The target was a glutaredoxin domain-containing protein from an Actinomycetota bacterium.

Target sequence: MSDVTVYSTRLCPYCFQARRLLRRHGVEWEEHRLSRRSRERLAELSQGGRTFPQVLIDGRSVGGFAELRGLDRDGTLRQMLGRA

Starting minibinder sequence: DDDDGDDDDSEAARARLYAELNRVMVAKMDAVDAAEEAVAASGGADEEALEELRRLKRRYRRRFRRRRRIVRRRYPRLYPEVRPFFAEARRILA

Predicted complex (target, then binder):
Amino acid sequence: MSDVTVYSTRLCPYCFQARRLLRRHGVEWEEHRLSRRSRERLAELSQGGRTFPQVLIDGRSVGGFAELRGLDRDGTLRQMLGRA
Amino acid sequence: DDDDGDDDDSEAARARLYAELNRVMVAKMDAVDAAEEAVAASGGADEEALEELRRLKRRYRRRFRRRRRIVRRRYPRLYPEVRPFFAEARRILA
Repeated sequence: MSDVTVYSTRLCPYCFQARRLLRRHGVEWEEHRLSRRSRERLAELSQGGRTFPQVLIDGRSVGGFAELRGLDRDGTLRQMLGRA
Repeated sequence: DDDDGDDDDSEAARARLYAELNRVMVAKMDAVDAAEEAVAASGGADEEALEELRRLKRRYRRRFRRRRRIVRRRYPRLYPEVRPFFAEARRILA
């Protein structure tokens, strides 16, 4: 089972989309909410991410929602999550 | 205009909705976050910071309520998906 972490902030539309996408894959994730103003902390935790959300899978940053969606569309996300 | 343009499978309607929410609501949260930080920094003793936070909350409560009505009317099939977003906004701005 893959370890999925989401760094989110409150009132974040793309965070809702990321959660919806992850739920469609049937995975659980650990979510940590940060202040929108904590950009340096976000970058440290997400290996350079500057926007919300930031998603990590097995400790590796996949980026924000646009990157997560791209991985989903081409089938890579399913492979990263351990599905066929 | 079409009867199913915003159904569960309409990725274009969903993309428009989330982009709209991001553009018109998220930037306002920077101001609220900053005002909350100012209040917290004084332990609640700074009356100017408290008054500024109350003013922003009143203003943005009205705007987010109007936005919710627009979204519910324009995207009726997608509105349930984003209802928790508006519920969160109401809690933050209460």

Every structure and effect described here came from computational prediction, not measurement.

## Candidate 1: position 34

Changing the binder's alanine 34 to proline was predicted to be detrimental. Ala34 had grazed target Arg37, whereas the proline grazed target Arg36 in a shifted pose. Binder Met25 replaced Met29 against target Leu11, binder Val26 left target Pro13, and binder Asp33 lost its salt bridge to target Arg10. Proline cannot donate a backbone hydrogen bond, so it may have distorted the first helix.

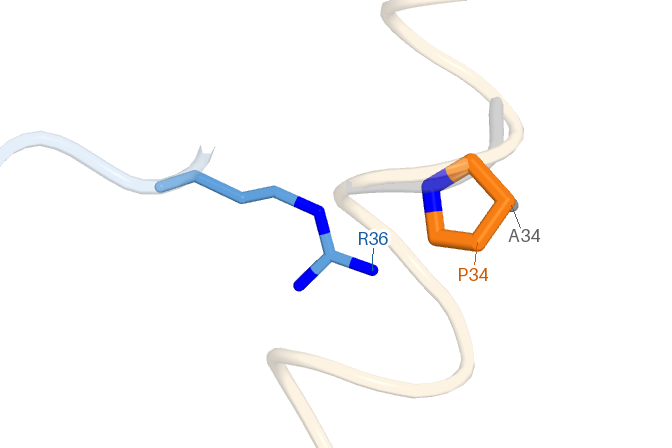
Alanine 34 (gray) to proline (orange), with target Arg36 (blue) and the old binder laid onto the new pose. The close-ups each come from a single predicted structure, whose polar contacts are dashed; some don't hold up in repeat predictions, and the text doesn't count them.

## Candidate 2: position 36

When glutamate 36 was changed to arginine, predicted binding worsened. This first-helix glutamate had formed a salt bridge with target Arg10, and the substitution put two positive charges together instead. Binder Asp33 also lost its bridges to target Arg10 and Arg36, suggesting that repulsion unsettled the neighboring pairs.

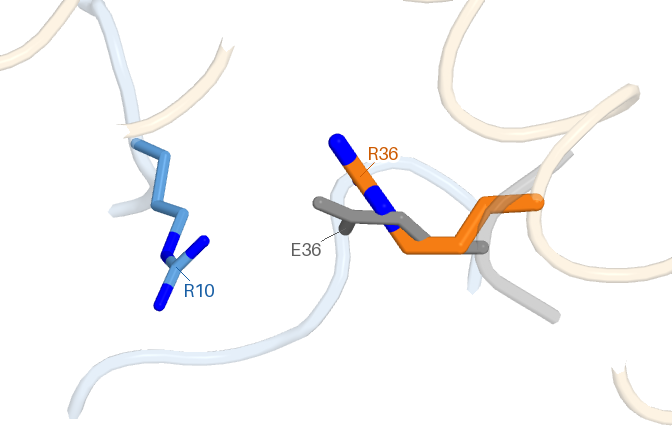
Glutamate 36 to arginine, beside target Arg10.

## Candidate 3: positions 18, 30 and 92

Relative to the reference (the best design so far), tyrosine 18 to valine, aspartate 30 to glycine and isoleucine 92 to tyrosine made a poorer predicted binder. Val18 kept target Pro13 and Gln17 and added Tyr14, but Gly30 made no lasting contact, and Tyr92 held target Leu11 while losing Arg10. Binder Ala89 also left Leu11. Lost packing or glycine's low helix propensity could have been responsible.

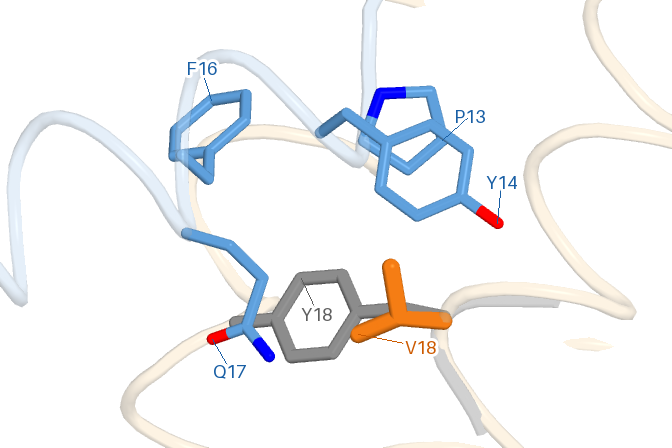
Tyrosine 18 to valine, with target Pro13, Tyr14, Phe16 and Gln17.

## Candidate 4: position 29

Given methionine 29 to alanine, the candidate was expected to bind about as well as the reference, which stayed in place. Alanine still rested against target Leu11 from the first helix. A long side chain seemed dispensable here, although contacts elsewhere lapsed, including the bridge from binder Asp33 to target Arg36.

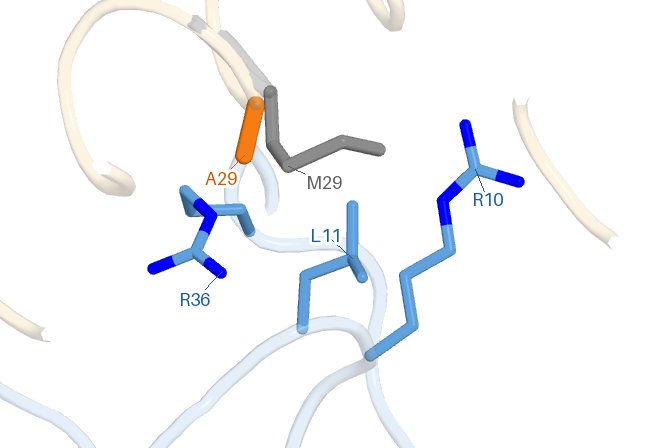
Methionine 29 to alanine, with target Arg10, Leu11 and Arg36.

## Candidate 5: positions 84, 85 and 92

For proline 84 to valine, phenylalanine 85 to valine and isoleucine 92 to aspartate, all in the third helix, the computed verdict was detrimental. Val84 preserved the contact with target Phe16. However, Phe85 had covered target Leu11, Pro13 and Phe16, and Val85 only brushed the first two. Asp92 scarcely reached target Arg10 and Leu11, where isoleucine had packed. Thinner hydrophobic coverage was a plausible cause.

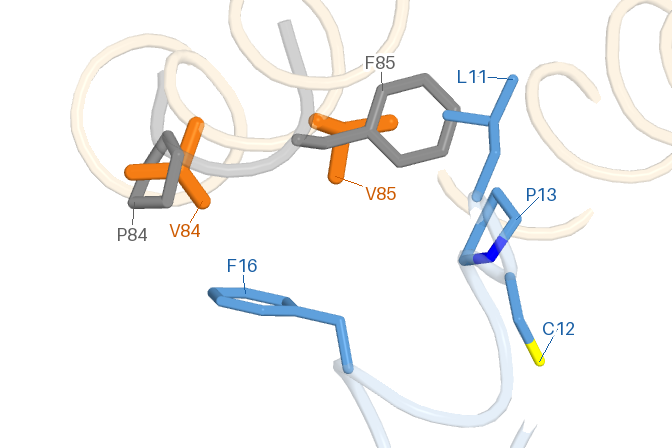
Phenylalanine 85 to valine and proline 84 to valine, with target Leu11, Cys12, Pro13 and Phe16.

## Candidate 6: positions 18, 29 and 89

With tyrosine 18 to phenylalanine, methionine 29 to phenylalanine and alanine 89 to serine, modelled binding worsened. Both phenylalanines kept their predecessors' partners, but Ser89 drew away from target Leu11, and binder Glu88 stopped packing against target Arg10. A polar serine or a rigid ring may have suited the surroundings of Leu11 poorly, though neither was tested alone.

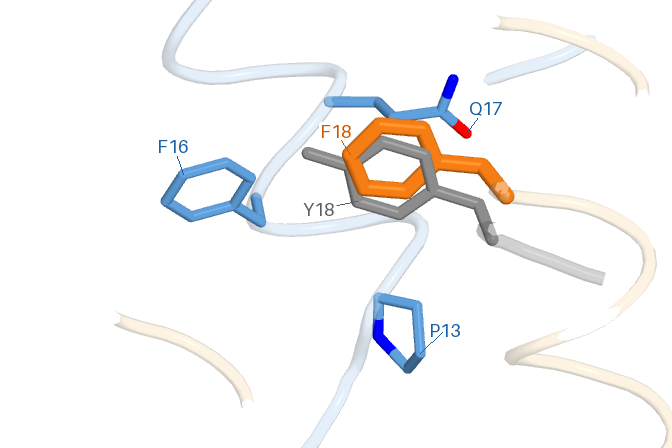
Tyrosine 18 to phenylalanine, with target Pro13, Phe16 and Gln17.

## Candidate 7: positions 18, 33 and 85

Compared with the reference, tyrosine 18 to phenylalanine, aspartate 33 to glutamate and phenylalanine 85 to leucine gave a better predicted binder, and all three were carried forward. Asp33 had bridged target Arg10 and Arg36. Glu33, one methylene longer, kept the Arg10 bridge and hydrogen-bonded to target Ser35 and the backbone of Arg36.

Phe18 added target Phe16 to its partners. The smaller Leu85 retained only target Pro13, while binder Met25 gained packing against target Leu11 and Pro13. Glutamate's reach into the target loop offered an attractive explanation, but the gain belonged to the three substitutions together.

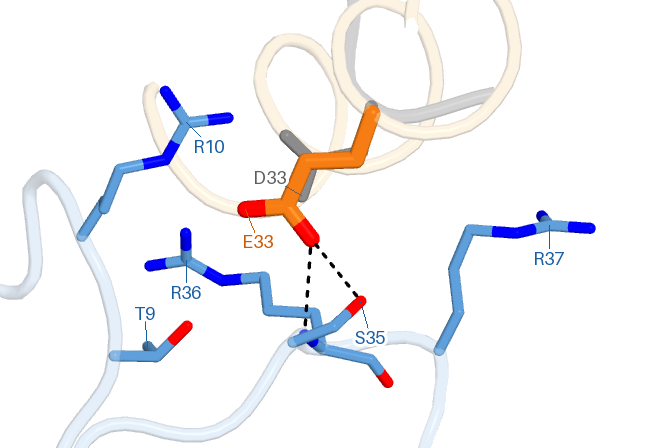
Aspartate 33 to glutamate, with target Arg10, Ser35, Arg36 and Arg37.

## Candidate 8: position 26

Given valine 26 to serine, the candidate was expected to surpass the reference in binding, and it became the new reference. Valine had leaned on target Arg36 from the first helix, whereas serine hardly met it. The contacts did not explain the gain, though a small polar group may have been easier to accommodate beside a charged residue.

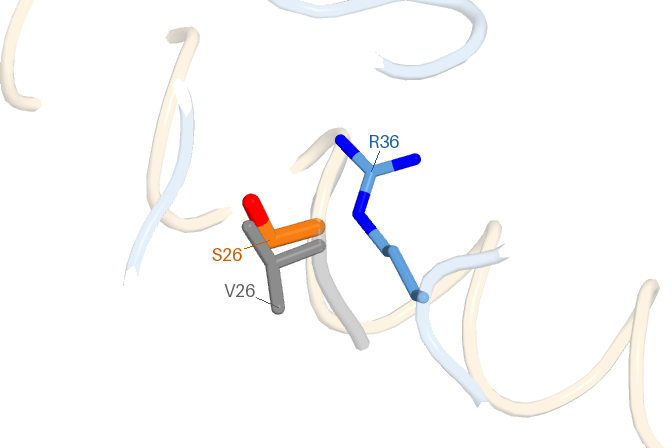
Valine 26 to serine, beside target Arg36.

## Candidate 9: positions 15, 30 and 88

Together, alanine 15 to aspartate, aspartate 30 to glutamate and glutamate 88 to lysine were predicted to be severely detrimental. No reliable pose emerged, so only the old contacts offered clues. Ala15 and Asp30 had made little or no contact, while Glu88 had packed against target Leu11 and hydrogen-bonded to its backbone. Lysine could have broken that bond and brought positive charge near target Arg10.

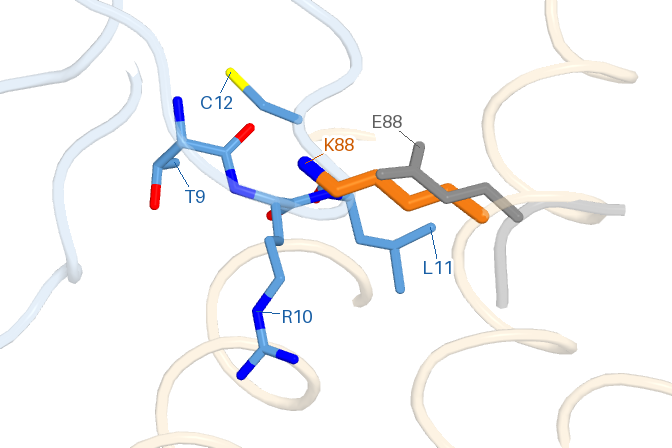
Glutamate 88 to lysine, laid onto the earlier design's pose, with target Thr9, Arg10, Leu11 and Cys12.

## Candidate 10: position 33

On changing glutamate 33 to glutamine, predicted binding worsened sharply. Glutamine kept the hydrogen bond to target Ser35 and the packing against Arg37, but lost the salt bridge to target Arg10 and the bond to the Arg36 backbone. A new hydrogen bond from binder Ser26 to target Arg36 did not compensate. Because the two side chains are nearly the same size, this single substitution pointed to the charged carboxylate as the important feature.

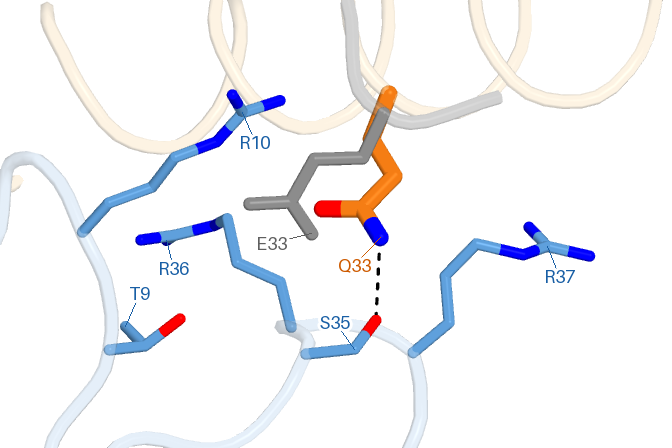
Glutamate 33 to glutamine, with target Arg10, Ser35, Arg36 and Arg37.

## Candidate 11: position 85

Relative to the reference, leucine 85 to arginine made a far poorer predicted binder. Leucine had sat against target Pro13, and with arginine the binder could not be placed with confidence. The likely problem was the cost of burying a long, charged side chain against a nonpolar patch.

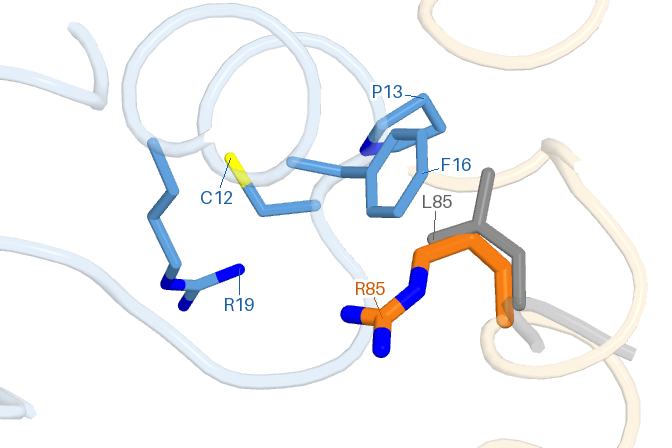
Leucine 85 to arginine, with target Cys12, Pro13, Phe16 and Arg19.

## Candidate 12: position 18

With phenylalanine 18 to tyrosine, the candidate was expected to roughly equal the reference in binding, and Phe18 was retained. Tyrosine kept target Pro13 and Gln17 and exchanged Phe16 for Tyr14. Either ring apparently served, which suggested that the gain in candidate 7 owed more to position 33, position 85 or both.

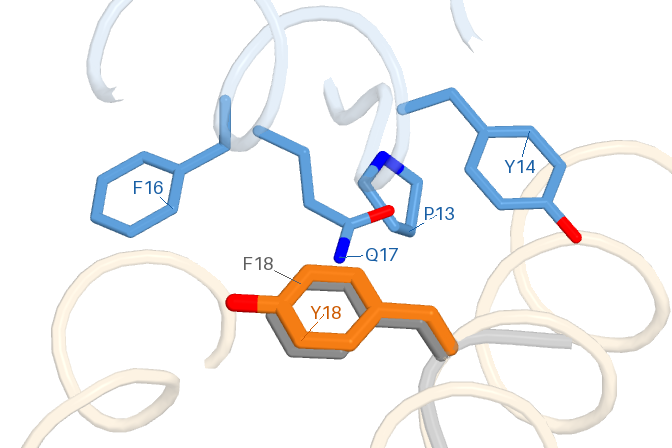
Phenylalanine 18 to tyrosine, with target Pro13, Tyr14, Phe16 and Gln17.

## Candidate 13: positions 18, 22 and 81

The computed verdict on phenylalanine 18 to valine, asparagine 22 to glutamine and glutamate 81 to phenylalanine was strongly detrimental. Val18 traded target Phe16 for Tyr14, and Gln22 added a hydrogen bond to that tyrosine's backbone. Phe81 lay against target Phe16 and Arg20 but gave up glutamate's salt bridge to Arg20. The new contacts may have been worth less than that bridge or the ring at position 18.

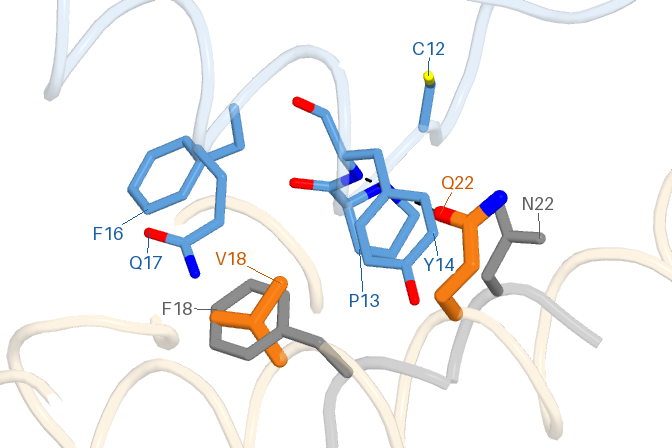
Phenylalanine 18 to valine and asparagine 22 to glutamine, with target Pro13, Tyr14, Phe16 and Gln17.

## Candidate 14: positions 18, 33 and 85

After phenylalanine 18 to tyrosine, glutamate 33 to aspartate and leucine 85 to phenylalanine, modelled binding worsened greatly. This undid candidate 7 while keeping Ser26. Asp33 still bridged target Arg10 but lost the hydrogen bonds to target Ser35 and Arg36. Phe85 regained target Leu11, while binder Met25 left target Pro13 and binder Glu11 lost a bridge to target Arg69. Since Tyr18 alone had changed little, the shorter acid and the bulkier Phe85 were the main suspects.

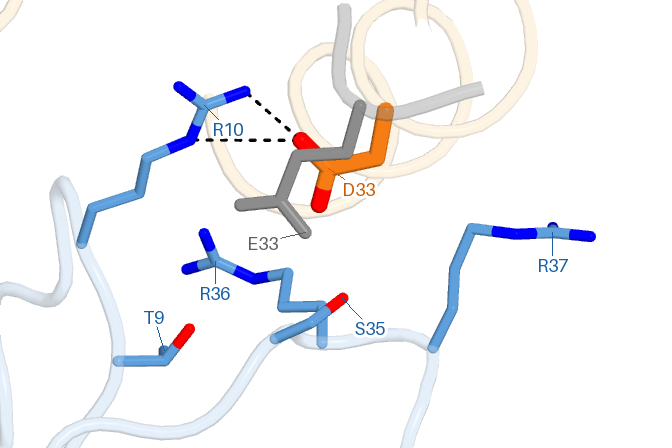
Glutamate 33 to aspartate, with target Arg10, Ser35, Arg36 and Arg37.

## Candidate 15: positions 26, 64 and 81

Against the reference, serine 26 to leucine, phenylalanine 64 to tyrosine and glutamate 81 to aspartate produced a much poorer predicted binder. Leu26 pressed on target Arg36 as valine once had, and Tyr64, in the second helix, stayed on target Leu11. The shorter Asp81 lost the bridge to target Arg20 and only skimmed Phe16. Binder Glu11 also parted from target Arg69. Both the lost bridges and the return of a hydrophobic residue at position 26 could have contributed.

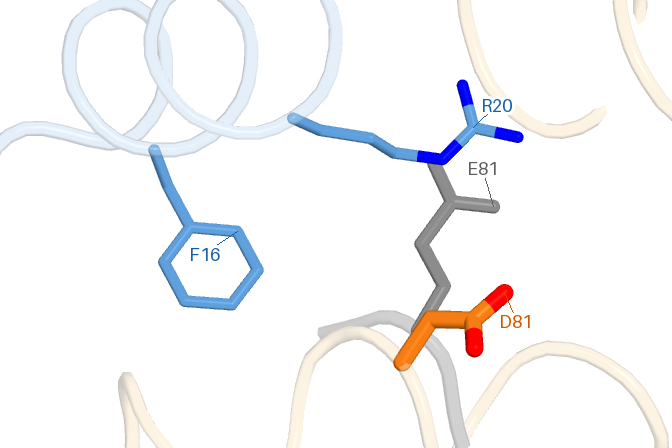
Glutamate 81 to aspartate, with target Phe16 and Arg20.

## Candidate 16: positions 25, 88 and 89

Given methionine 25 to phenylalanine, glutamate 88 to alanine and alanine 89 to arginine, the candidate was expected to fall short of the reference in binding. Phe25 maintained the packing against target Leu11 and Pro13, and Arg89 still met Leu11. Ala88, however, lost the hydrogen bond to the Leu11 backbone and most of its contact there. That loss, or a more positive binder facing an arginine-rich surface, may have explained the decline.

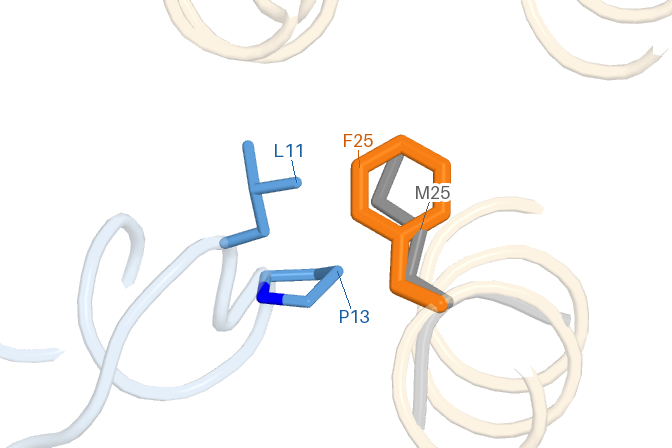
Methionine 25 to phenylalanine, with target Leu11 and Pro13.

## Candidate 17: positions 15, 25 and 30

Alanine 15 to aspartate, methionine 25 to phenylalanine and aspartate 30 to glutamate were jointly predicted to be beneficial, and all were kept. Along the first helix, Asp15 bridged target Arg69 where alanine had lacked a steady partner, and Phe25 covered target Leu11 and Pro13 as methionine had. Glu30 turned glancing contacts into packing against target Arg36 and a salt bridge with Arg39.

None could be credited alone. All had appeared in candidate 9 or 16, and both of those had also replaced Glu88, which strengthened the inference that this glutamate mattered.

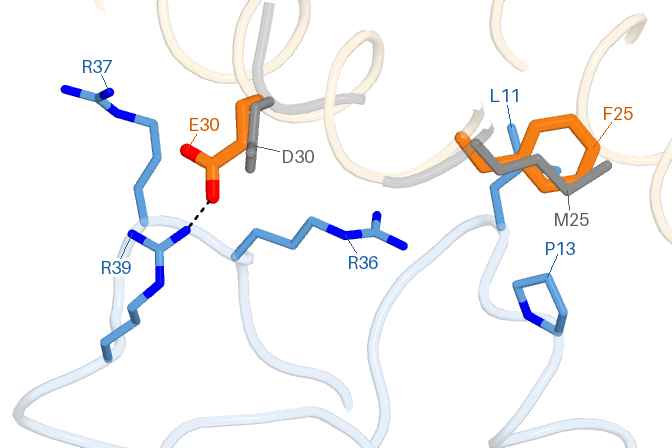
Methionine 25 to phenylalanine and aspartate 30 to glutamate, with target Leu11, Pro13, Arg36, Arg37 and Arg39.

## What the predictions favored

Candidate 17 was the best design overall, with a confidently modelled interface and far better predicted binding than the start. It carried Asp15, Phe18, Phe25, Ser26, Glu30, Glu33 and Leu85.

Final sequence: DDDDGDDDDSEAARDRLFAELNRVFSAKMEAVEAAEEAVAASGGADEEALEELRRLKRRYRRRFRRRRRIVRRRYPRLYPEVRPLFAEARRILA

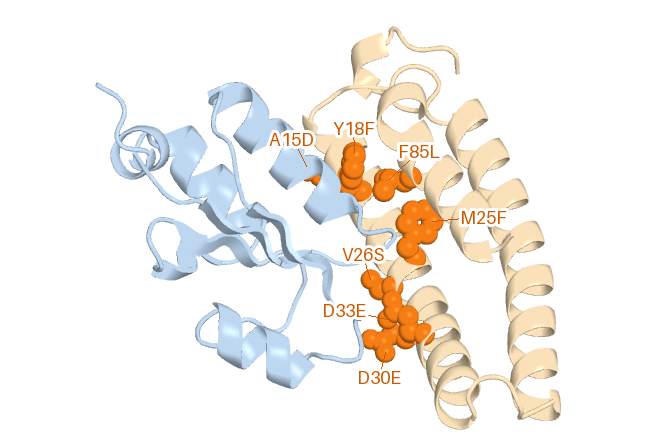
The whole final complex, with the target pale blue, the binder pale orange and side chains that differ from the start as orange spheres.

The predictions favored nonpolar cover over target Leu11, Pro13 and Phe16. On the binder, that meant an aromatic ring at position 18, phenylalanine or methionine at 25, and leucine at 85. Position 29 tolerated alanine in the starting design, and serine was preferred to valine at 26.

Around this patch, they favored acids long enough to reach the target's arginines and backbone. The clearest case was binder Glu33, engaging target Arg10, Ser35 and Arg36, followed by binder Glu36 opposite Arg10. Evidence from combined substitutions also supported binder Glu81, Glu30 and Asp15 facing target Arg20, Arg39 and Arg69, respectively, and binder Glu88 at the target's Leu11 backbone.

They disfavored neutralizing the binder's position 33, placing arginine at 36 or 85, and putting proline into the helix at 34. Less certainly, they argued against replacing Glu81 or Glu88, or shrinking position 18 or 85 to valine.